The target is a YjcQ family protein from Faecalibaculum rodentium. The site considered here spans a helical surface, a short strand and the neighbouring loops, and it mixes aromatic and aliphatic side chains with polar and charged ones.

The target sequence is: MSKTDLHVIVYKLLRYVYEFNRHGILPDLMNAHDLVPVPERYFNQAVRELSYGGFVRWTFLPCMEITLKGDEFLTENRQMQKARDFLGIEFEARLSGLFIQ

The binder is a nanobody of 117 residues, which starts as: EVQLVESGGGLVQTGGSLRLSCTASGSLLDFFPIGWYRQVPGTQYELVAGIDLHDNIDYEDSVKGRFTISRDNAKNTLYLQMNSLKPEDTGMYYCAGLDAETVKLSWGQGTQVTVSS

This is the structural model for those sequences.
């Protein structure tokens, strides 16, 4: 896997949506793109995958909320598991750092 | 780039009904969510009702039970059935959706709804 692999980008994006949602925050597209700084073409494709797959729903203009299907996909899908392993502890530390009290 | 055109606004008495229509120049399935927004005077636009590709529906609390969003994908038309209208429902109503190709909001021109007491 590489940093521009679609599965890695989808994993990062969905993981950010999940973590923000569990902290009571609904991220918009600008916030999400800042957190997943890839060329717009790749970012837009990841958004399409999440939307068409039903892994997120859209609330407020335009904010994302993870669905039960998205939660299951994030935790149980083999490609998402591989993306998590590829990103490793550095990504996990970055996520923890976003929500320091 | 798909365009959205609203119709069906007008003047109606309190307790009345209106049905708003929003016709897309292409497919409604070209939008991840599509919905109805209204402009409250002096404030930002707020979502009134929205529907996504998987039929997840949101309503603003003040319209729940009175407004119904629906779509006819064969006609590329989104509807808002507005029943039991109140003066506070007065405003400019917009159809807007997140375009799947550009991943940007596309807005219609708006249709005025005025509810008289």
């Amino acid at each position: 896997m590489s940093k521009t692999d679609l599965h890695v980008i989808v994993y990062k994006l969905l993981r950010y949506v999940y973590e923000f949602n569990r902290h009571g925050i609904l991220p918009d597209l600008m916030n999400a793109h800042d957190l997943v700084p890839v060329p717009e073409r790749y970012f837009n494709q990841a958004v399409r995958e999440l939307s068409y797959g039903g892994f997120v729903r859209w609330t407020f203009l335009p904010c994302m909320e993870i669905t039960l299907k998205g939660d299951e996909f994030l935790t149980e899908n083999r490609q998402m598991q591989k993306a998590r392993d590829f990103l490793g502890i550095e990504f996990e530390a970055r996520l923890s750092g976003l929500f320091i009290q | 780039e798909v365009q959205l055109v609203e119709s069906g606004g007008g003047l109606v008495q309190t307790g009345g009904s209106l049905r708003l229509s929003c016709t897309a120049s292409g497919s409604l399935l070209d939008f991840f969510p599509i919905g109805w927004y209204r402009q409250v005077p002096g404030t930002q636009y707020e979502l009134v009702a929205g529907i996504d590709l998987h039929d997840n529906i949101d309503y603003e609390d003040s319209v729940k039970g009175r407004f119904t969003i629906s779509r006819d994908n064969a006609k590329n038309t989104l509807y808002l059935q507005m029943n039991s209208l109140k003066p506070e429902d007065t405003g400019m109503y917009y159809c807007a959706g997140l375009d799947a190709e550009t991943v940007k909001l596309s807005w219609g021109q708006g249709t005025q709804v005025t509810v008289s007491s």

Residues are numbered sequentially along each chain, not by an antibody convention. All structures and all shifts in binding are computed predictions, and none has been confirmed by measurement.

In the starting model, Phe32 in the binder's first complementarity-determining loop (CDR1) lies against target Val47, Arg48, Ser51, Tyr52 and Trp58. CDR2 reaches target Tyr52, Gly54 and Arg57, while CDR3 runs along the helical surface and joins framework Tyr37 at target Leu61. Each candidate makes one change to the running best, initially the starting design.

In the presence of A100G, in CDR3, predicted binding to the target appears unaffected. Ala100 hydrogen bonds to target Arg48 through its backbone, and glycine keeps that bond, so the methyl group seems dispensable. The change is not carried forward.

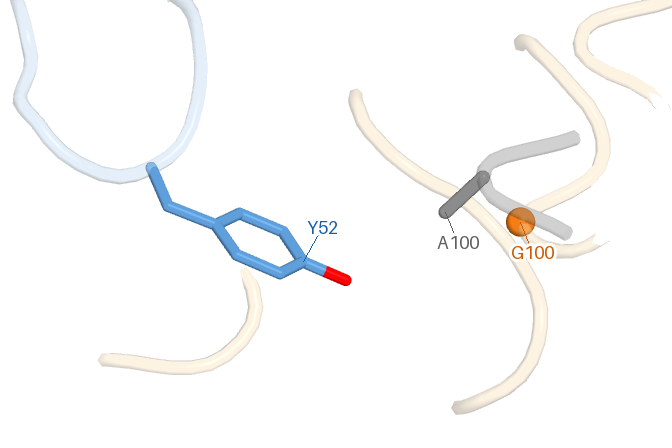
A100G is shown near target Tyr52, with the old side chain in gray, the new one in orange and the target in blue. Dashes in these pictures mark polar contacts in a single prediction; the text goes by what most predictions agree on, which may be fewer bonds.

F32Y, in CDR1, seems to diminish predicted affinity sharply. Phenylalanine sits between the target's helix and Trp58, whereas the tyrosine variant cannot be placed on the target with confidence. The only addition is a hydroxyl, which may find neither room nor a hydrogen-bonding partner there.

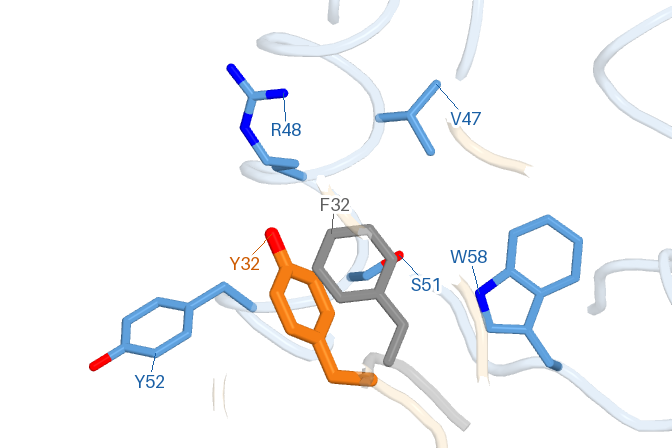
F32Y is shown with target Val47, Arg48, Ser51, Tyr52 and Trp58.

The next candidate carries F32A, and its computed affinity is much worse. Alanine removes the ring that rests against target Tyr52 and Trp58, and no reliable bound arrangement emerges. A methyl group is probably too small to cover this surface.

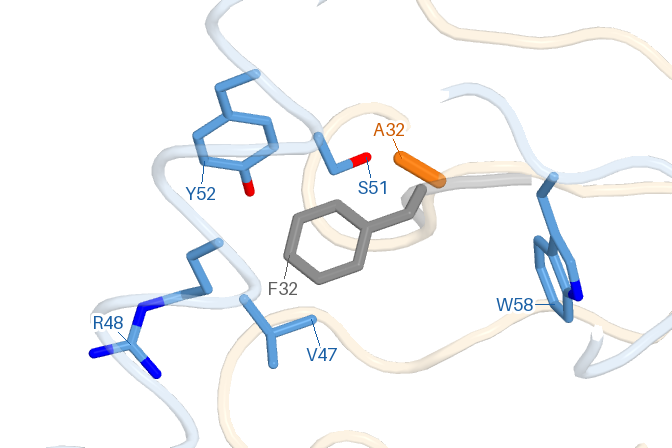
F32A is shown among target Val47, Arg48, Ser51, Tyr52 and Trp58.

With F32D, modelled binding appears greatly diminished. The binder's placement is again uncertain, so no new contacts can be described. Aspartate puts a charge where the ring was packed, and stripping water from it is likely to be costly, even with target Arg48 nearby.

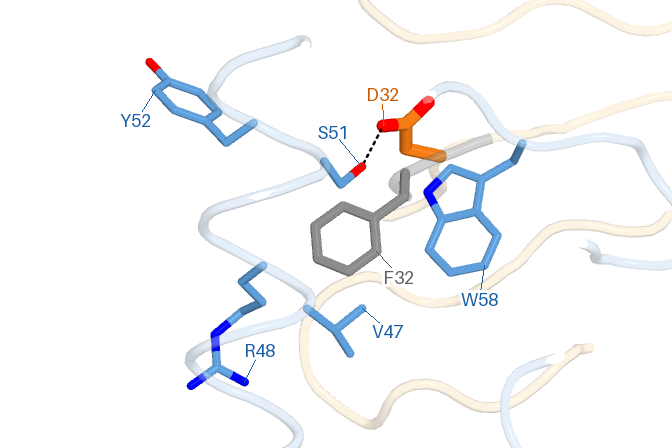
Target Val47, Arg48, Ser51, Tyr52 and Trp58 are drawn around F32D.

L98F, in CDR3, seems to lower predicted affinity. Leu98 packs against target Leu29 and Trp58. Phenylalanine keeps both and reaches target Pro62, but binder Val103 loses its contact with target Leu29. The larger ring may disturb neighbouring packing more than its extra reach repays.

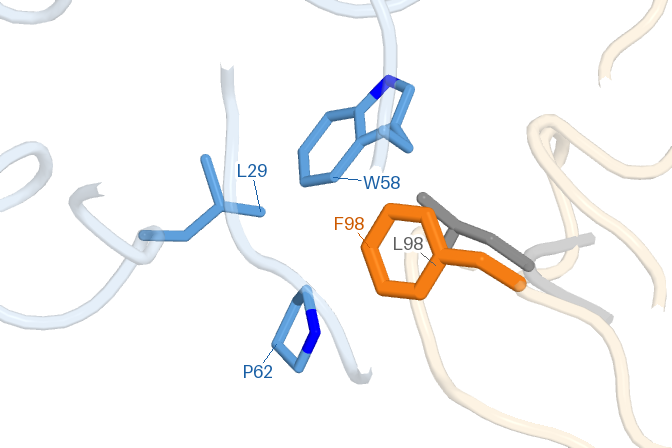
L98F is shown with target Leu29, Trp58 and Pro62.

Back in CDR1, the change is F32Q, and expected affinity falls steeply. The phenylalanine's packing gives way to a complex that cannot be modelled with confidence. Glutamine is neutral and longer than aspartate, which suggests that polarity is unwelcome here even without a charge.

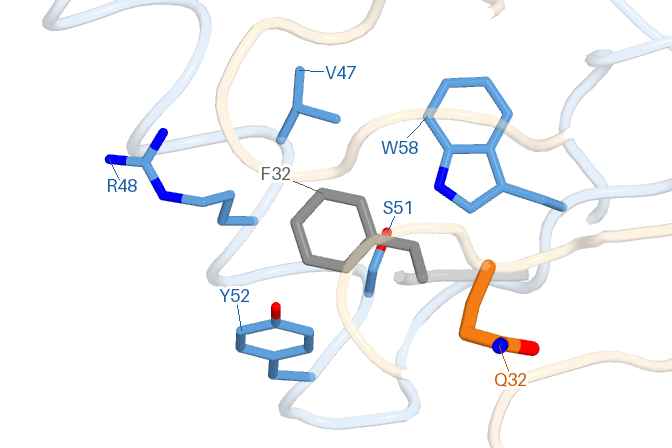
F32Q is drawn beside target Val47, Arg48, Ser51, Tyr52 and Trp58.

In the presence of D58H, in CDR2, computed binding appears about the same. Asp58 forms a salt bridge with target Arg57, while histidine only grazes target Phe60. The ion pair therefore seems to contribute little, as is common where water competes for the charges.

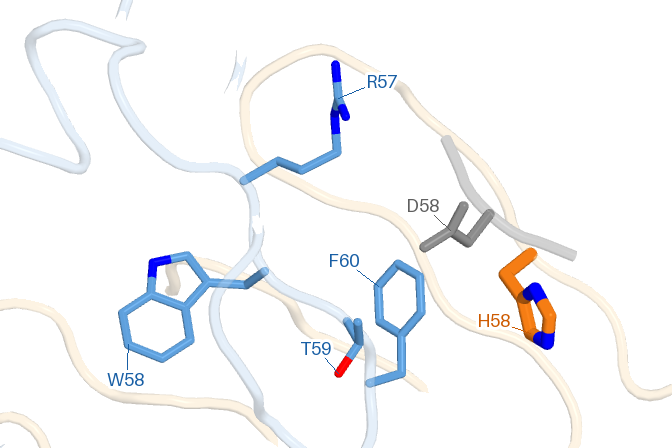
D58H is shown with target Arg57, Trp58, Thr59 and Phe60.

V103F, in CDR3, seems to leave predicted affinity intact. Phenylalanine retains valine's contacts with target Leu29, Asn44 and Val47 and adds Trp58, and the binder shifts on the site. Binder Pro33 and Asp58 now touch target Phe60, and binder Tyr37 hydrogen bonds to its backbone. In exchange, binder Phe32, Tyr37 and Leu98 part from target Val47, Leu61 and Leu29, respectively. Gains and losses apparently cancel, and the starting design remains the running best.

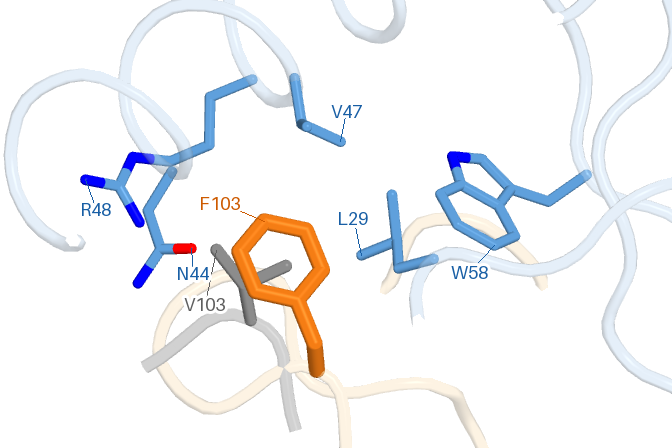
V103F is shown with target Leu29, Asn44, Val47, Arg48 and Trp58.

The next change is L53Y, in CDR2, and computed affinity improves. Both leucine and tyrosine lie against target Tyr52, so no new partner accounts for the gain. An aromatic ring plausibly offers that residue a broader, flatter surface than a branched chain does. This candidate becomes the running best.

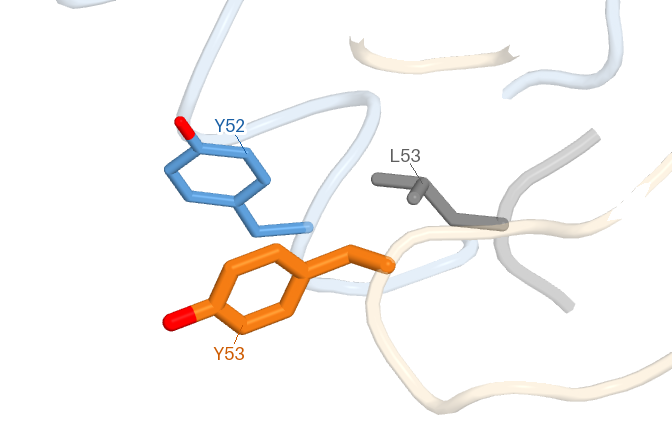
L53Y is shown beside target Tyr52.

With L105N, in CDR3, predicted binding appears greatly diminished. In the running best, Leu105 rests on target Leu61 and Pro62, which asparagine scarcely reaches. Binder Phe32 gains contact with target Trp58, but the framework loses its hold: Tyr37 and Leu47 give up hydrogen bonds to the target backbone at Trp58 and Thr59, and Glu46 leaves target Phe60. An amide probably suits this nonpolar loop poorly, and leucine stays.

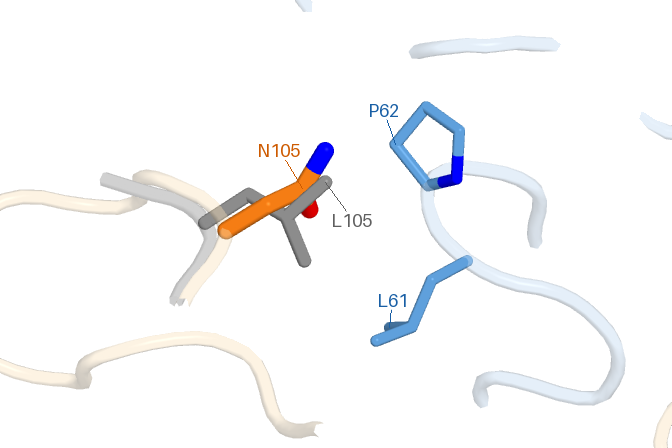
L105N is shown with target Leu61 and Pro62.

F32L seems to enhance predicted affinity. In the running best, Phe32 touches target Val47, Arg48, Ser51 and Tyr52. Leucine keeps the latter two and meets Trp58 as the binder settles into a different position. In CDR2, Asp52 now packs against target Trp58 and hydrogen bonds to its backbone, and His54 bonds to the backbone of target Ser51. The framework contacts of Tyr37, Glu46 and Leu47 with target Trp58, Phe60 and Thr59 are lost.

Taken with the other variants, this suggests that position 32 needs a sizeable, wholly nonpolar side chain, and that the more compact leucine may let CDR2 sit closer. F32L joins L53Y in the running best.

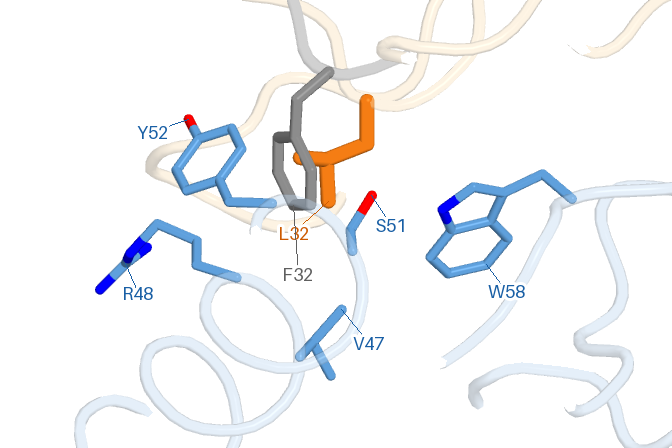
F32L is shown among target Val47, Arg48, Ser51, Tyr52 and Trp58.

The following candidate carries D52M, in CDR2, and its modelled affinity is far worse. Methionine cannot reproduce the aspartate's hydrogen bond to the backbone of target Trp58, and no dependable placement of the binder results. The lost bond, the longer side chain or both could be responsible.

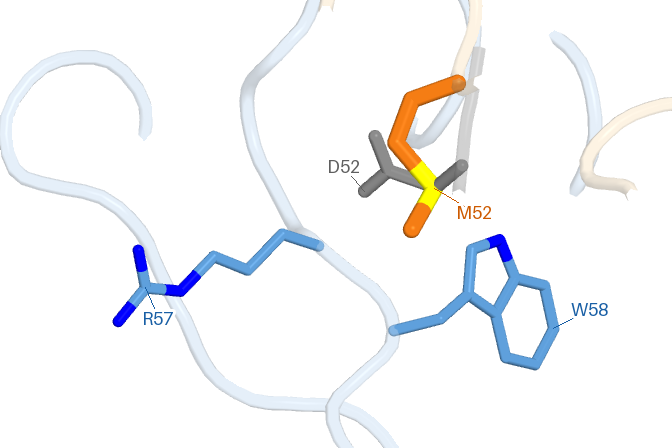
D52M is shown with target Arg57 and Trp58.

In the presence of D58N, computed binding appears diminished. Asparagine trades the salt bridge with target Arg57 for a hydrogen bond to the backbone of target Trp58 and packing against Thr59. Binder Glu101 gains a backbone hydrogen bond to target Asn44 and binder Leu105 meets target Leu61, while binder Leu98 leaves target Leu29. These contacts do not clearly explain the decline, since histidine gives up the same salt bridge without penalty in the starting design.

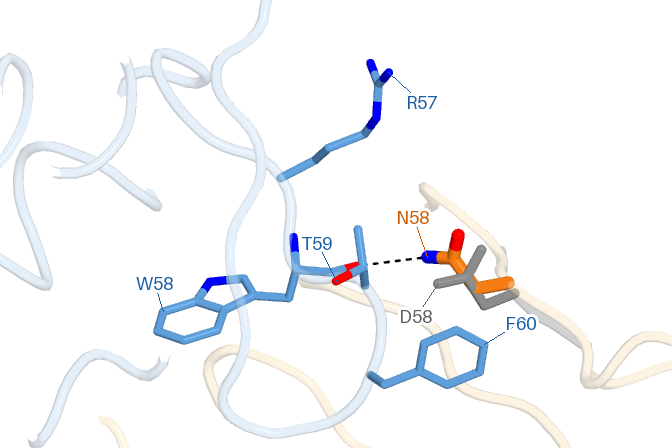
D58N is drawn beside target Arg57, Trp58, Thr59 and Phe60.

L29Y, in the binder's CDR1, seems to leave expected affinity where it was. Leucine and tyrosine alike only brush target Tyr52. The position probably lies too near the rim for a larger ring to matter, and the change is not kept.

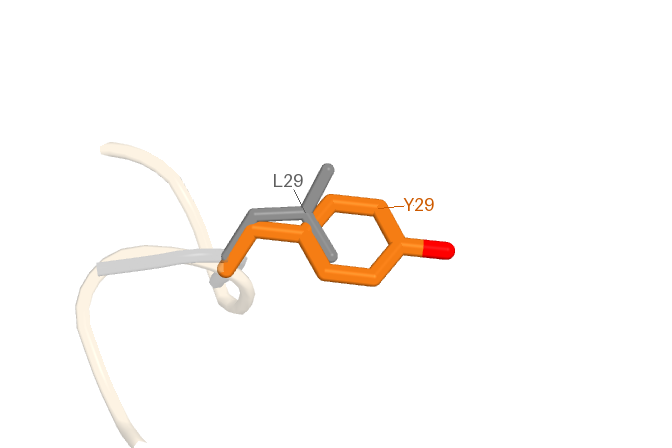
The binder's L29Y is shown alone, with no target residue close enough to be drawn.

Also in CDR1, the next change is P33A, and predicted affinity rises. Proline contacts target Trp58 and Pro62, whereas alanine contacts Trp58 and Leu61. Removing the proline ring frees the backbone and leaves a small nonpolar group, which may fit more easily between the target's strand and loop. P33A is carried forward with F32L and L53Y.

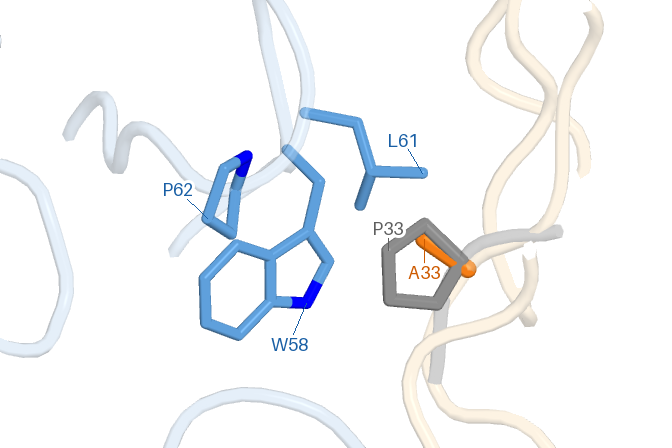
P33A is shown with target Trp58, Leu61 and Pro62.

With A100V, modelled binding appears weaker. Valine keeps the backbone hydrogen bond to target Arg48 and adds packing against Arg48 and Tyr52, and binder Asp58 regains its salt bridge with target Arg57. The added contacts do not explain the loss. As glycine is tolerated here in the starting design, one reading is that a branched side chain strains a loop that accommodates small residues.

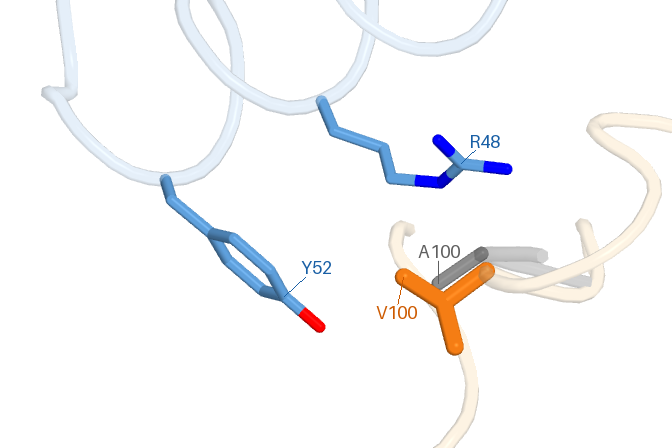
A100V is shown with target Arg48 and Tyr52.

D58F seems to leave predicted affinity intact. In the running best, Asp58 hydrogen bonds to the backbone of target Phe60, and phenylalanine instead leans on target Thr59. The exchange of a polar contact for packing appears roughly even, and aspartate is retained.

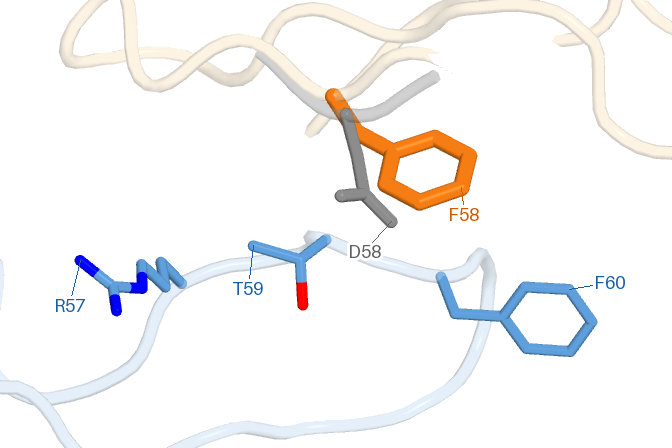
D58F is shown with target Arg57, Thr59 and Phe60.

The best design overall combines F32L, P33A and L53Y. It is predicted to bind far better than the starting design, and its interface is modelled with confidence.

Its sequence is: EVQLVESGGGLVQTGGSLRLSCTASGSLLDFLAIGWYRQVPGTQYELVAGIDYHDNIDYEDSVKGRFTISRDNAKNTLYLQMNSLKPEDTGMYYCAGLDAETVKLSWGQGTQVTVSS

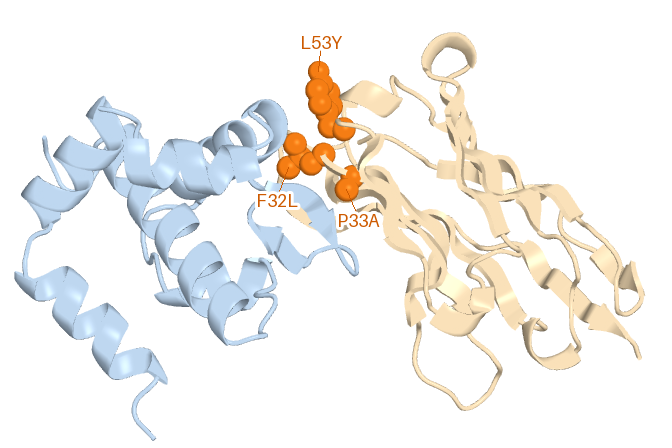
The whole final complex is shown with the target in pale blue, the binder in pale orange and the side chains changed by F32L, P33A and L53Y as orange spheres.

The predictions favor a binder that covers target Tyr52, Trp58 and Leu61 with well-fitted nonpolar surfaces. Binder position 32 calls for a substantial hydrophobic side chain, with leucine preferred to phenylalanine. Alanine is preferred to proline at 33, and tyrosine to leucine at 53, against target Tyr52. In CDR3, leucine suits both 98, which meets target Leu29, Trp58 and Leu61, and 105, which also covers Leu61.

Around this core, the favored design makes hydrogen bonds that largely involve backbone atoms. Binder Asp52, His54 and Tyr37 bond to the target's main chain, and the backbone of binder residues 100 to 102 bonds to target Arg48 and Asn44. Binder Lys104 adds a salt bridge to target Glu40, although no candidate tests its value.

On the binder, the predictions argue against tiny, polar, charged or hydroxyl-bearing residues at 32, methionine in place of the short polar Asp52, an amide at 58 or 105, and extra bulk at 98 or 100. Aromatic rings at 29, 58 and 103 are tolerated but bring no predicted gain, so added contact alone is a poor guide to a better design at this site.